# A helical minibinder for a Pectinatus phosphotransferase

A methionine at the end of a helix marks this site, with a glutamate beside it and a patch of hydrophobic side chains nearby. It belongs to the target, phosphoenolpyruvate--glycerone phosphotransferase from Pectinatus, whose sequence here may be just one domain.

Target sequence: MVGIVIVSHSLKAAEGIREIAAEMGKPGQPITAAGGSEDGRLGIDLDKVEAAIEAADKDDGVVLFVDLGSAIICADMIKNERKLNKKGIYVADAPVLEGAVIAAVEASLGSPVEKVLEVAAKVKNMPKL

The starting binder has 63 residues and three helices: REEAIEFLLDFLEKYADKNAFIYLLGARVLYFYAEDDDGNLELTDENRQRFKDAQERFNERLQ

The predicted pose of the binder on its target:
Amino acid sequence: MVGIVIVSHSLKAAEGIREIAAEMGKPGQPITAAGGSEDGRLGIDLDKVEAAIEAADKDDGVVLFVDLGSAIICADMIKNERKLNKKGIYVADAPVLEGAVIAAVEASLGSPVEKVLEVAAKVKNMPKL
Amino acid sequence: REEAIEFLLDFLEKYADKNAFIYLLGARVLYFYAEDDDGNLELTDENRQRFKDAQERFNERLQ
């Protein structure tokens, strides 16, 4: 089952998004949240992001959904960390909430990581109204 | 596609008389999967009836 990680500069934001996405998935869908600096303030702690990735990784790939400020940091981390790119770890190109919701549905259906990424990317074209 | 639509209809039937936010989220995702290129909802007759029935149950709680 594809793993899903929500990354935000705010842990509260990441956890709230994780809760909503988890409601859409089957029980046992691996969805984790990472956010906040080492001391719990607003920011990104790469060790926390890596731990969240490892917790969500069930050998079927991991997709990260990121807020505006986290996208560059997480993309650089994946590009520069050899051990992370060995497991098919990707940053999705989608709005963090809507993308995570769609990804939870696709992953729960048993879709491979390439399909999860493809469907989540289509969310950019989905009007809210 | 077909599997996602049936998964979401099961979801909507489960939540029609429970959490309203979760129901509406599921309905929006159903449209995401079931819309054709022109924005029309493309469902089989059976699945269209399932959606209609779930909507009626959901709407009853607004009264």
């Amino acid at each position: 089952m594809v793993g899903i990680v929500i990354v935000s500069h705010s842990l509260k934001a990441a956890e709230g998004i994780r809760e909503i996405a988890a409601e859409m998935g089957k029980p046992g869908q691996p969805i984790t949240a990472a956010g906040g600096s080492e001391d719990g303030r607003l920011g990104i702690d790469l060790d926390k992001v890596e731990a969240a990735i490892e917790a969500a990784d069930k050998d079927d790939g991991v997709v990260l959904f990121v807020d505006l400020g986290s996208a560059i940091i997480c993309a650089d981390m994946i590009k520069n960390e050899r051990k992370l790119n060995k497991k098919g770890i990707y940053v999705a190109d989608a709005p963090v909430l809507e993308g995570a919701v769609i990804a939870a549905v696709e992953a729960s259906l048993g879709s491979p990581v390439e399909k999860v990424l493809e469907v989540a990317a289509k969310v950019k074209n989905m009007p809210k109204l | 596609r077909e599997e996602a639509i049936e998964f979401l209809l099961d979801f909507l039937e489960k939540y029609a008389d429970k959490n309203a936010f979760i129901y509406l989220l599921g309905a929006r995702v159903l449209y995401f999967y079931a819309e054709d290129d022109d924005g029309n909802l493309e469902l089989t007759d059976e699945n269209r009836q399932r959606f209609k029935d779930a909507q009626e149950r959901f709407n009853e709680r607004l009264q």

All structures and outcomes here are computed predictions, not measurements. Each trial makes replacements in the current lead, the best binder so far, and is compared with it.

1. The first trial makes two replacements, E to D at position 6 in helix 1 and D to E at position 53 in helix 3. Neither original residue has a steady contact with the target. Computed binding is essentially unchanged, and the starting design stays. The new residues keep the same charge and also make no lasting contact.

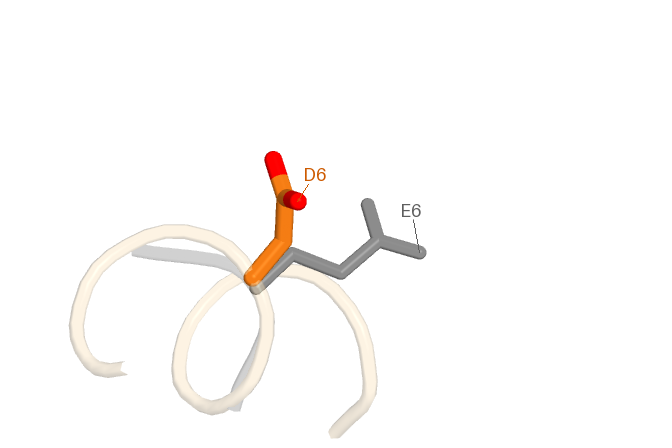
E to D at position 6, with no target residue near enough to draw; close-ups show old side chains in gray, new ones in orange and target residues in blue. Only one of the repeated predictions is pictured each time, with dashes for its possible hydrogen bonds; the text follows the consensus of the predictions, so the two can differ.

2. The replacement is R to L at position 28 in helix 2, where the arginine lies against target M126 and hydrogen bonds to the backbone of P127. The variant is a poorer predicted binder and is dropped. It has no reliable modelled pose. Leucine cannot donate a side-chain hydrogen bond, and a purely hydrophobic group may suit this stretch of loop backbone badly.

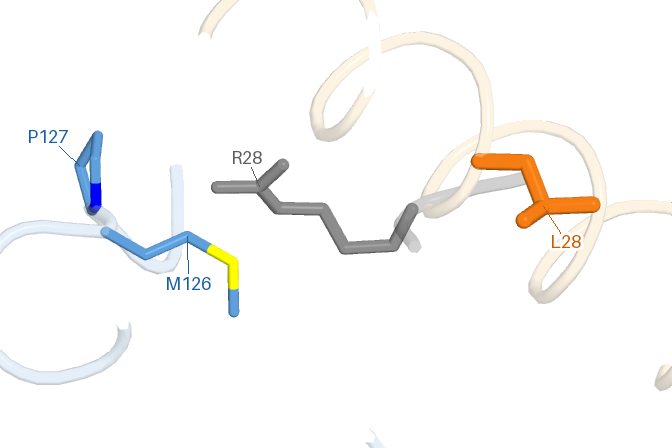
R to L at position 28, overlaid on the earlier pose, with target M126 and P127.

3. Helix 2 receives F to L at position 21, R to Y at position 28, F to Y at position 32 and Y to H at position 33. On the target, the old residues respectively touch I20; the M126–P127 loop; a pocket of I102, V119, K122, V123 and M126; and V105 and E106, the latter through a hydrogen bond. The result is a predicted loss, and none is kept. With so many contact residues altered and no dependable pose, the cause cannot be singled out.

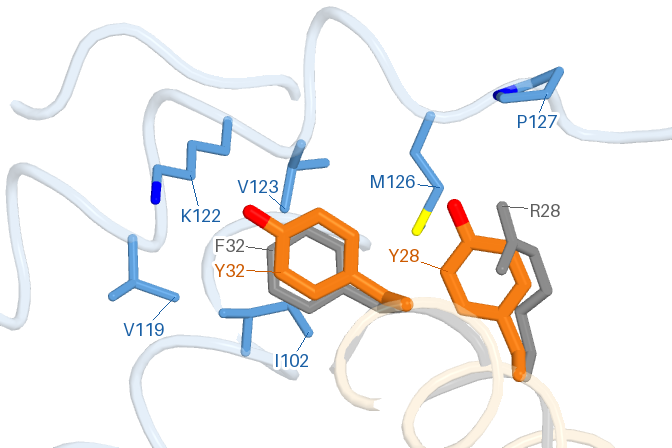
F to Y at position 32 and R to Y at position 28, overlaid on the earlier pose, with target I102, V119, K122, V123, M126 and P127.

4. This trial pairs F to Y at position 7 with D to A at position 53. Binder F7, in helix 1, rests on target K26, V105 and L109, while D53 has no stable contact. Computed binding goes up, and the variant becomes the current lead. Y7 keeps the ring's packing and adds a hydrogen bond to the backbone of target M24, and binder E3 now meets target L109. The hydroxyl is the likelier cause, since A53 stays off the interface, though the two are not tested separately.

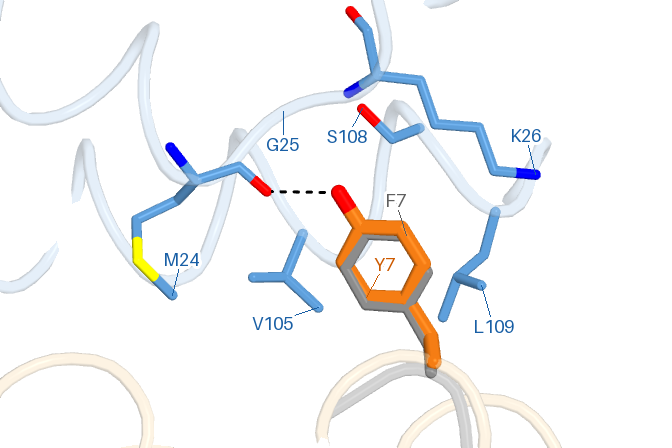
F to Y at position 7, with target M24, K26, V105 and L109.

5. The replacements are Y to I at position 7, F to D at position 21, V to I at position 29 and E to A at position 42. Binder Y7 bridges target M24, K26, V105 and L109, F21 covers I20, V29 touches M24 and I102, and the loop residue E42 is free of the target. The variant underperforms in silico and is set aside. Binder I7 touches only target M24, D21 leaves I20, and I29 shifts to V101 and I102. New salt bridges, from binder E3 to target K26 and binder K14 to target E23, apparently cannot offset the loss of aromatic packing.

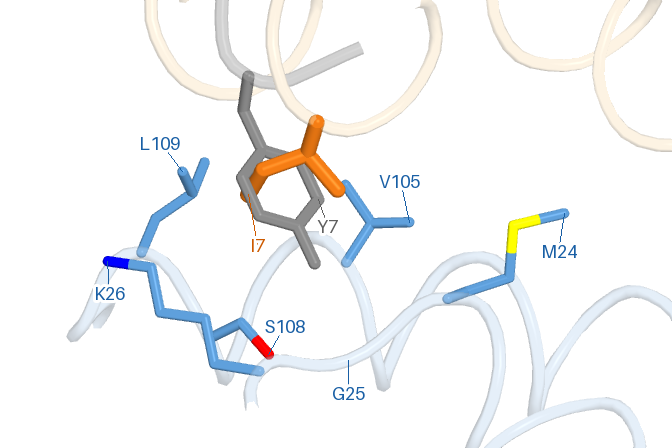
Y to I at position 7, with target M24, K26, V105 and L109.

6. Next come E to A at position 3, Y to K at position 15 and I to L at position 22. Binder E3 leans on target L109, while Y15 hydrogen bonds to target E23 and I22 packs against it. Together they give a predicted gain and are all carried forward. K15 forms a salt bridge with E23 and a hydrogen bond to its backbone, and L22 preserves the packing. A3 only grazes L109, and binder Y7 reaches target S108. Pairing a positive charge with the glutamate is a plausible reason, although no variant isolates it.

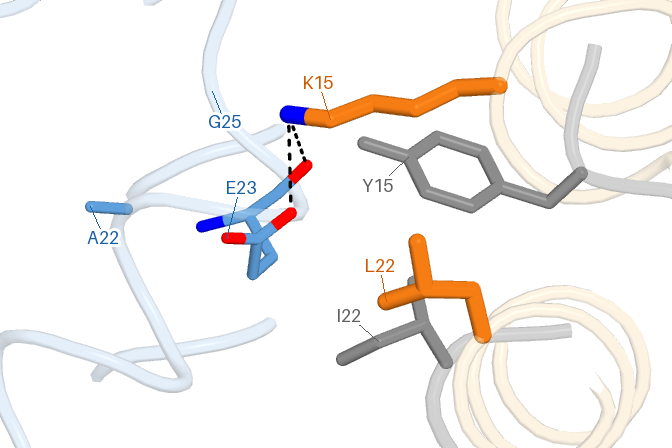
Y to K at position 15 and I to L at position 22, with target A22, E23 and G25.

7. The trial combines E to D at position 6 with R to F at position 61 in helix 3, both without steady target contacts. The prediction stays about level, so the current lead stands. Neither new residue engages the target, which probably explains why even trading a charge for a ring matters little.

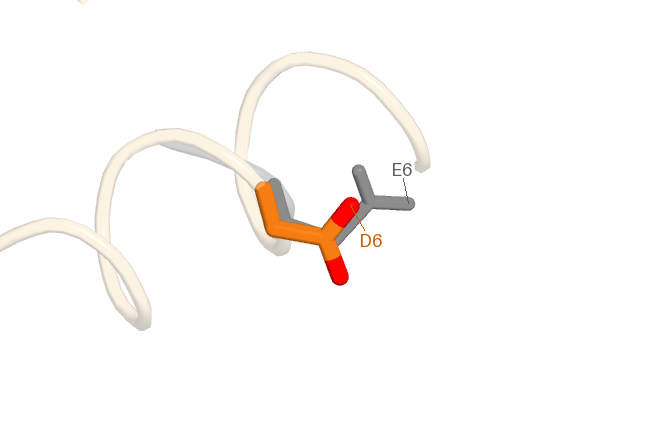
E to D at position 6, with no target residue in drawing range.

8. Here E to D at position 6 is tried alone, again replacing a residue clear of the target. Computed binding holds steady, and the replacement is not kept. D6 finds no partner. Binder K15 loses its hydrogen bond to the backbone of target E23, suggesting that this bond contributes little.

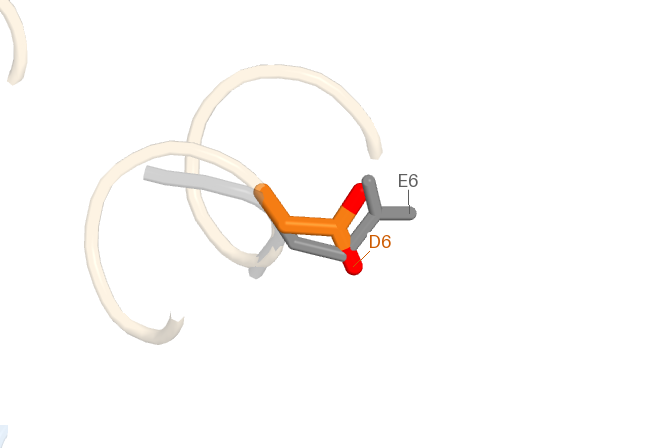
E to D at position 6, with no target residue close by.

9. The replacements are F to W at position 11, F to L at position 21 and R to I at position 28. These binder residues contact target M24, I20 and the M126–P127 loop, respectively. A large predicted loss follows, and the variant is discarded. No trustworthy pose emerges. Tryptophan may crowd M24, leucine may cover I20 less well, and isoleucine offers the loop no hydrogen bond, but their shares are unknown.

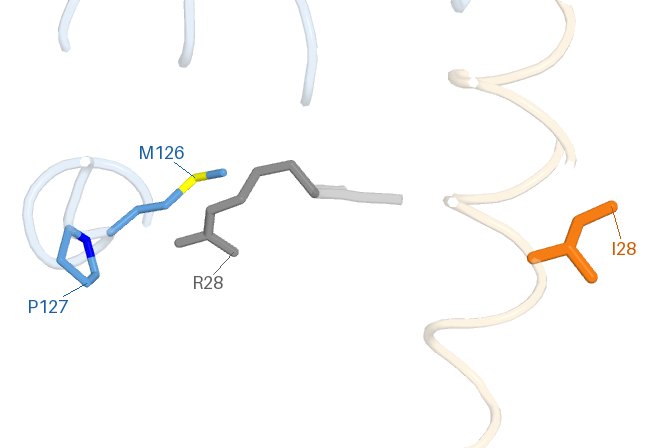
R to I at position 28, overlaid on the earlier pose, with target M126 and P127.

10. This trial makes R to S at position 1, R to N at position 28, V to A at position 29 and E to A at position 35. Binder R28 holds the target's M126–P127 loop and V29 touches M24 and I102, while the other two sit in loops without steady contacts. The variant outperforms in silico and becomes the current lead. N28 lets go of the target, A29 barely brushes its former partners, and binder L25 gains target I20. The contacts do not readily explain the gain. The smaller A29 may let helix 2 settle differently, and arginine at position 28 is evidently dispensable in this setting.

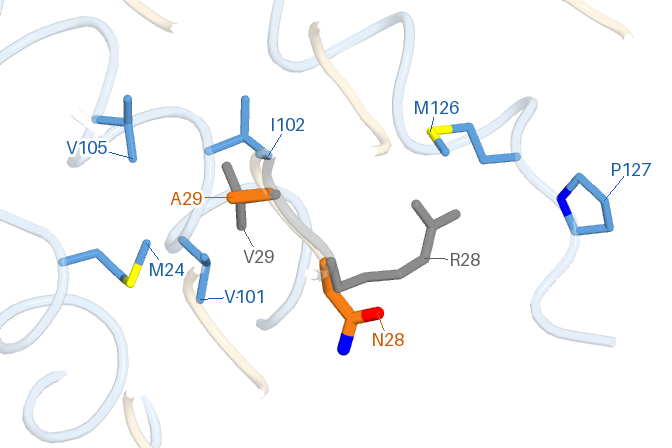
V to A at position 29 and R to N at position 28, with target M24, I102, M126 and P127.

11. The sole replacement is N to R at position 59, a helix 3 residue with no lasting target contact. There is no appreciable predicted change, and the current lead is retained. The longer, charged side chain does not engage the target either.

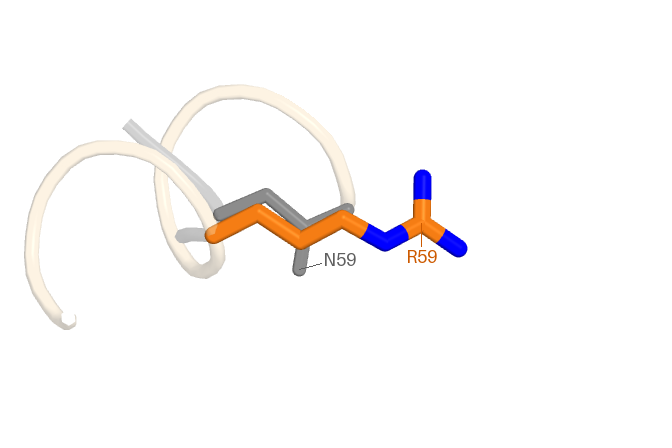
N to R at position 59, with no target residue near enough to show.

12. K to F at position 15 is joined by E to R at position 56 and N to R at position 59. Binder K15 makes the salt bridge to target E23, and the other two are off the interface. Computed binding goes down, so none is adopted. F15 scarcely meets E23, and neither arginine finds a partner. Losing the charge pair is the likely cause, since R59 alone is neutral, although R56 could contribute.

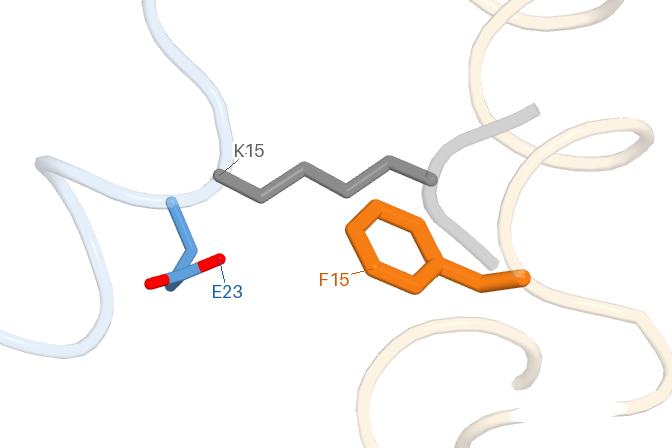
K to F at position 15, with the old binder overlaid on the new pose beside target E23.

13. The replacements are D to G at position 10, L to E at position 24, N to R at position 28 and R to F at position 61. None of these binder residues currently holds a steady target contact. The variant is a better predicted binder and takes over as the current lead. Only R28 engages the target, lying on M126 and hydrogen bonding to the backbone of P127 and K128. Its long reach and hydrogen bond donors suit backbone carbonyls, making it the probable contributor among the four.

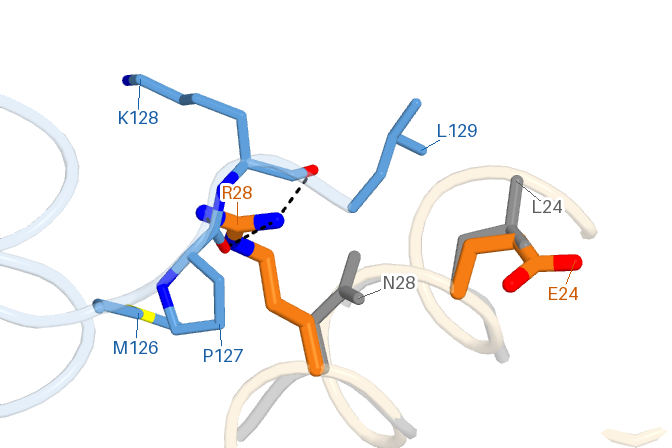
N to R at position 28 and L to E at position 24, with target M126, P127, K128 and L129.

14. Helix 1 receives Y to E at position 7 and F to L at position 11. Binder Y7 hydrogen bonds to the backbone of target M24 and K26 and packs against K26, V105 and L109, while F11 rests on M24. Computed binding falls sharply, and both are rejected. E7 retains only its contact with K26, L11 still touches M24, and binder R28 slips off target M126. Replacing the tyrosine ring with a charge beside hydrophobic V105 and L109 is probably costly, though the smaller L11 may share the blame.

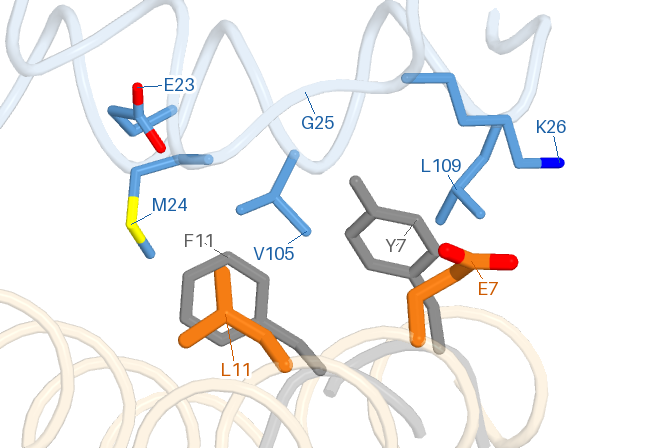
Y to E at position 7 and F to L at position 11, with target M24, K26, V105 and L109.

15. The replacement is A to T at position 3, where the binder's N-terminal loop just skims target L109. It yields a predicted gain and is carried forward. T3 itself hardly touches L109, but the neighboring binder E2 now packs there and forms a salt bridge with target K26. The benefit seems indirect, with threonine perhaps shaping the loop so that E2 can reach.

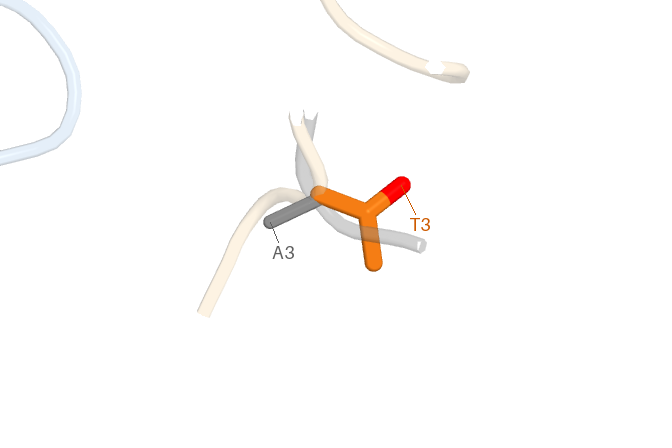
A to T at position 3, with no target residue close enough to draw.

16. This trial makes T to A at position 3, which lightly touches target L109, and L to M at position 43, a loop residue clear of the target. The variant underperforms in silico, leaving the current lead in place. A3 still grazes L109 and M43 makes no contact, but binder E2 loses both target K26 and L109. This mirrors the previous trial and supports an indirect role for threonine.

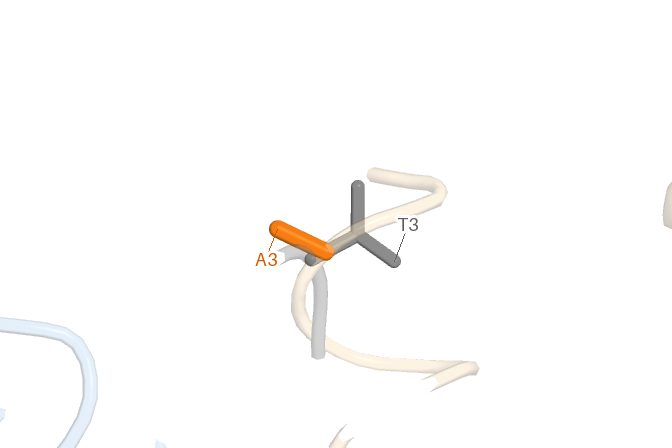
T to A at position 3, with no target residue in drawing range.

17. The replacement is F to Y at position 32, whose ring occupies the target pocket of I102, V119, K122, V123 and M126. The variant is a far poorer predicted binder and is not kept. Y32 retains those contacts and even hydrogen bonds to the backbone of V119, while binder E2 loses target K26 and L109. The contacts alone hardly explain so large a loss. Burying a hydroxyl in this mostly hydrophobic pocket may cost more than the bond repays, or may shift the binder.

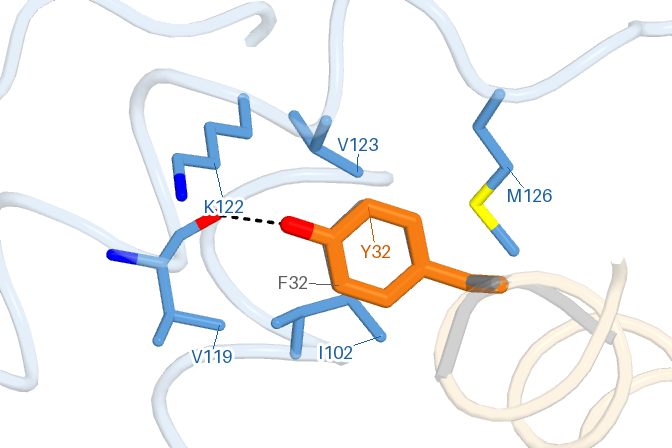
F to Y at position 32, with target I102, V119, K122, V123 and M126.

The best design overall comes from trial 15. It is a far better predicted binder than the start, with a confidently modelled interface.

Final sequence: SETAIEYLLGFLEKKADKNAFLYELGARALYFYAADDDGNLELTDENRQRFKAAQERFNEFLQ

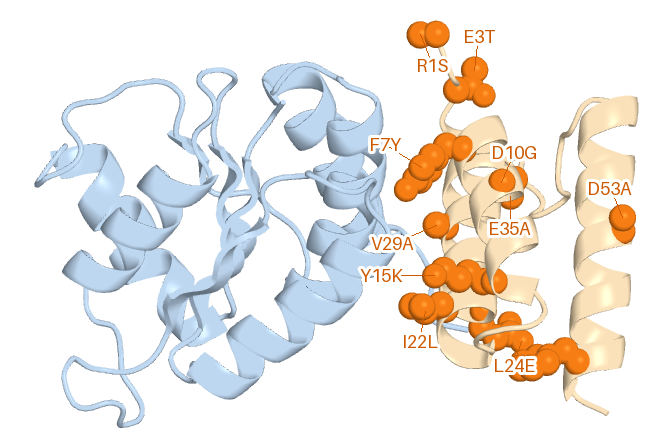
The final complex, with the target in pale blue, the binder in pale orange and side chains that differ from the start as orange spheres.

The predictions favor a binder that covers the target's hydrophobic patch with helices 1 and 2 and places polar groups around its edge. Binder position 32 is best left as phenylalanine, in the pocket between target I102 and M126. Position 7 favors tyrosine, which can pack on target V105 and L109 while bonding to the backbone of M24 and K26. Binder F11 and L25 cover target M24, F21 covers I20, and Y33 packs on V105 and bonds to E106, though none of these is tested alone. A small alanine is accommodated at position 29.

At the edge, the predictions favor lysine at binder position 15 for target E23, arginine at position 28 for the backbone of target P127, and threonine at position 3, which appears to help binder E2 reach target K26. They argue against a hydroxyl at position 32, a non-aromatic residue at position 7, and hydrophobic replacements at positions 15 and 28. Replacements confined to position 6 and the noncontacting positions tried in helix 3 make little predicted difference.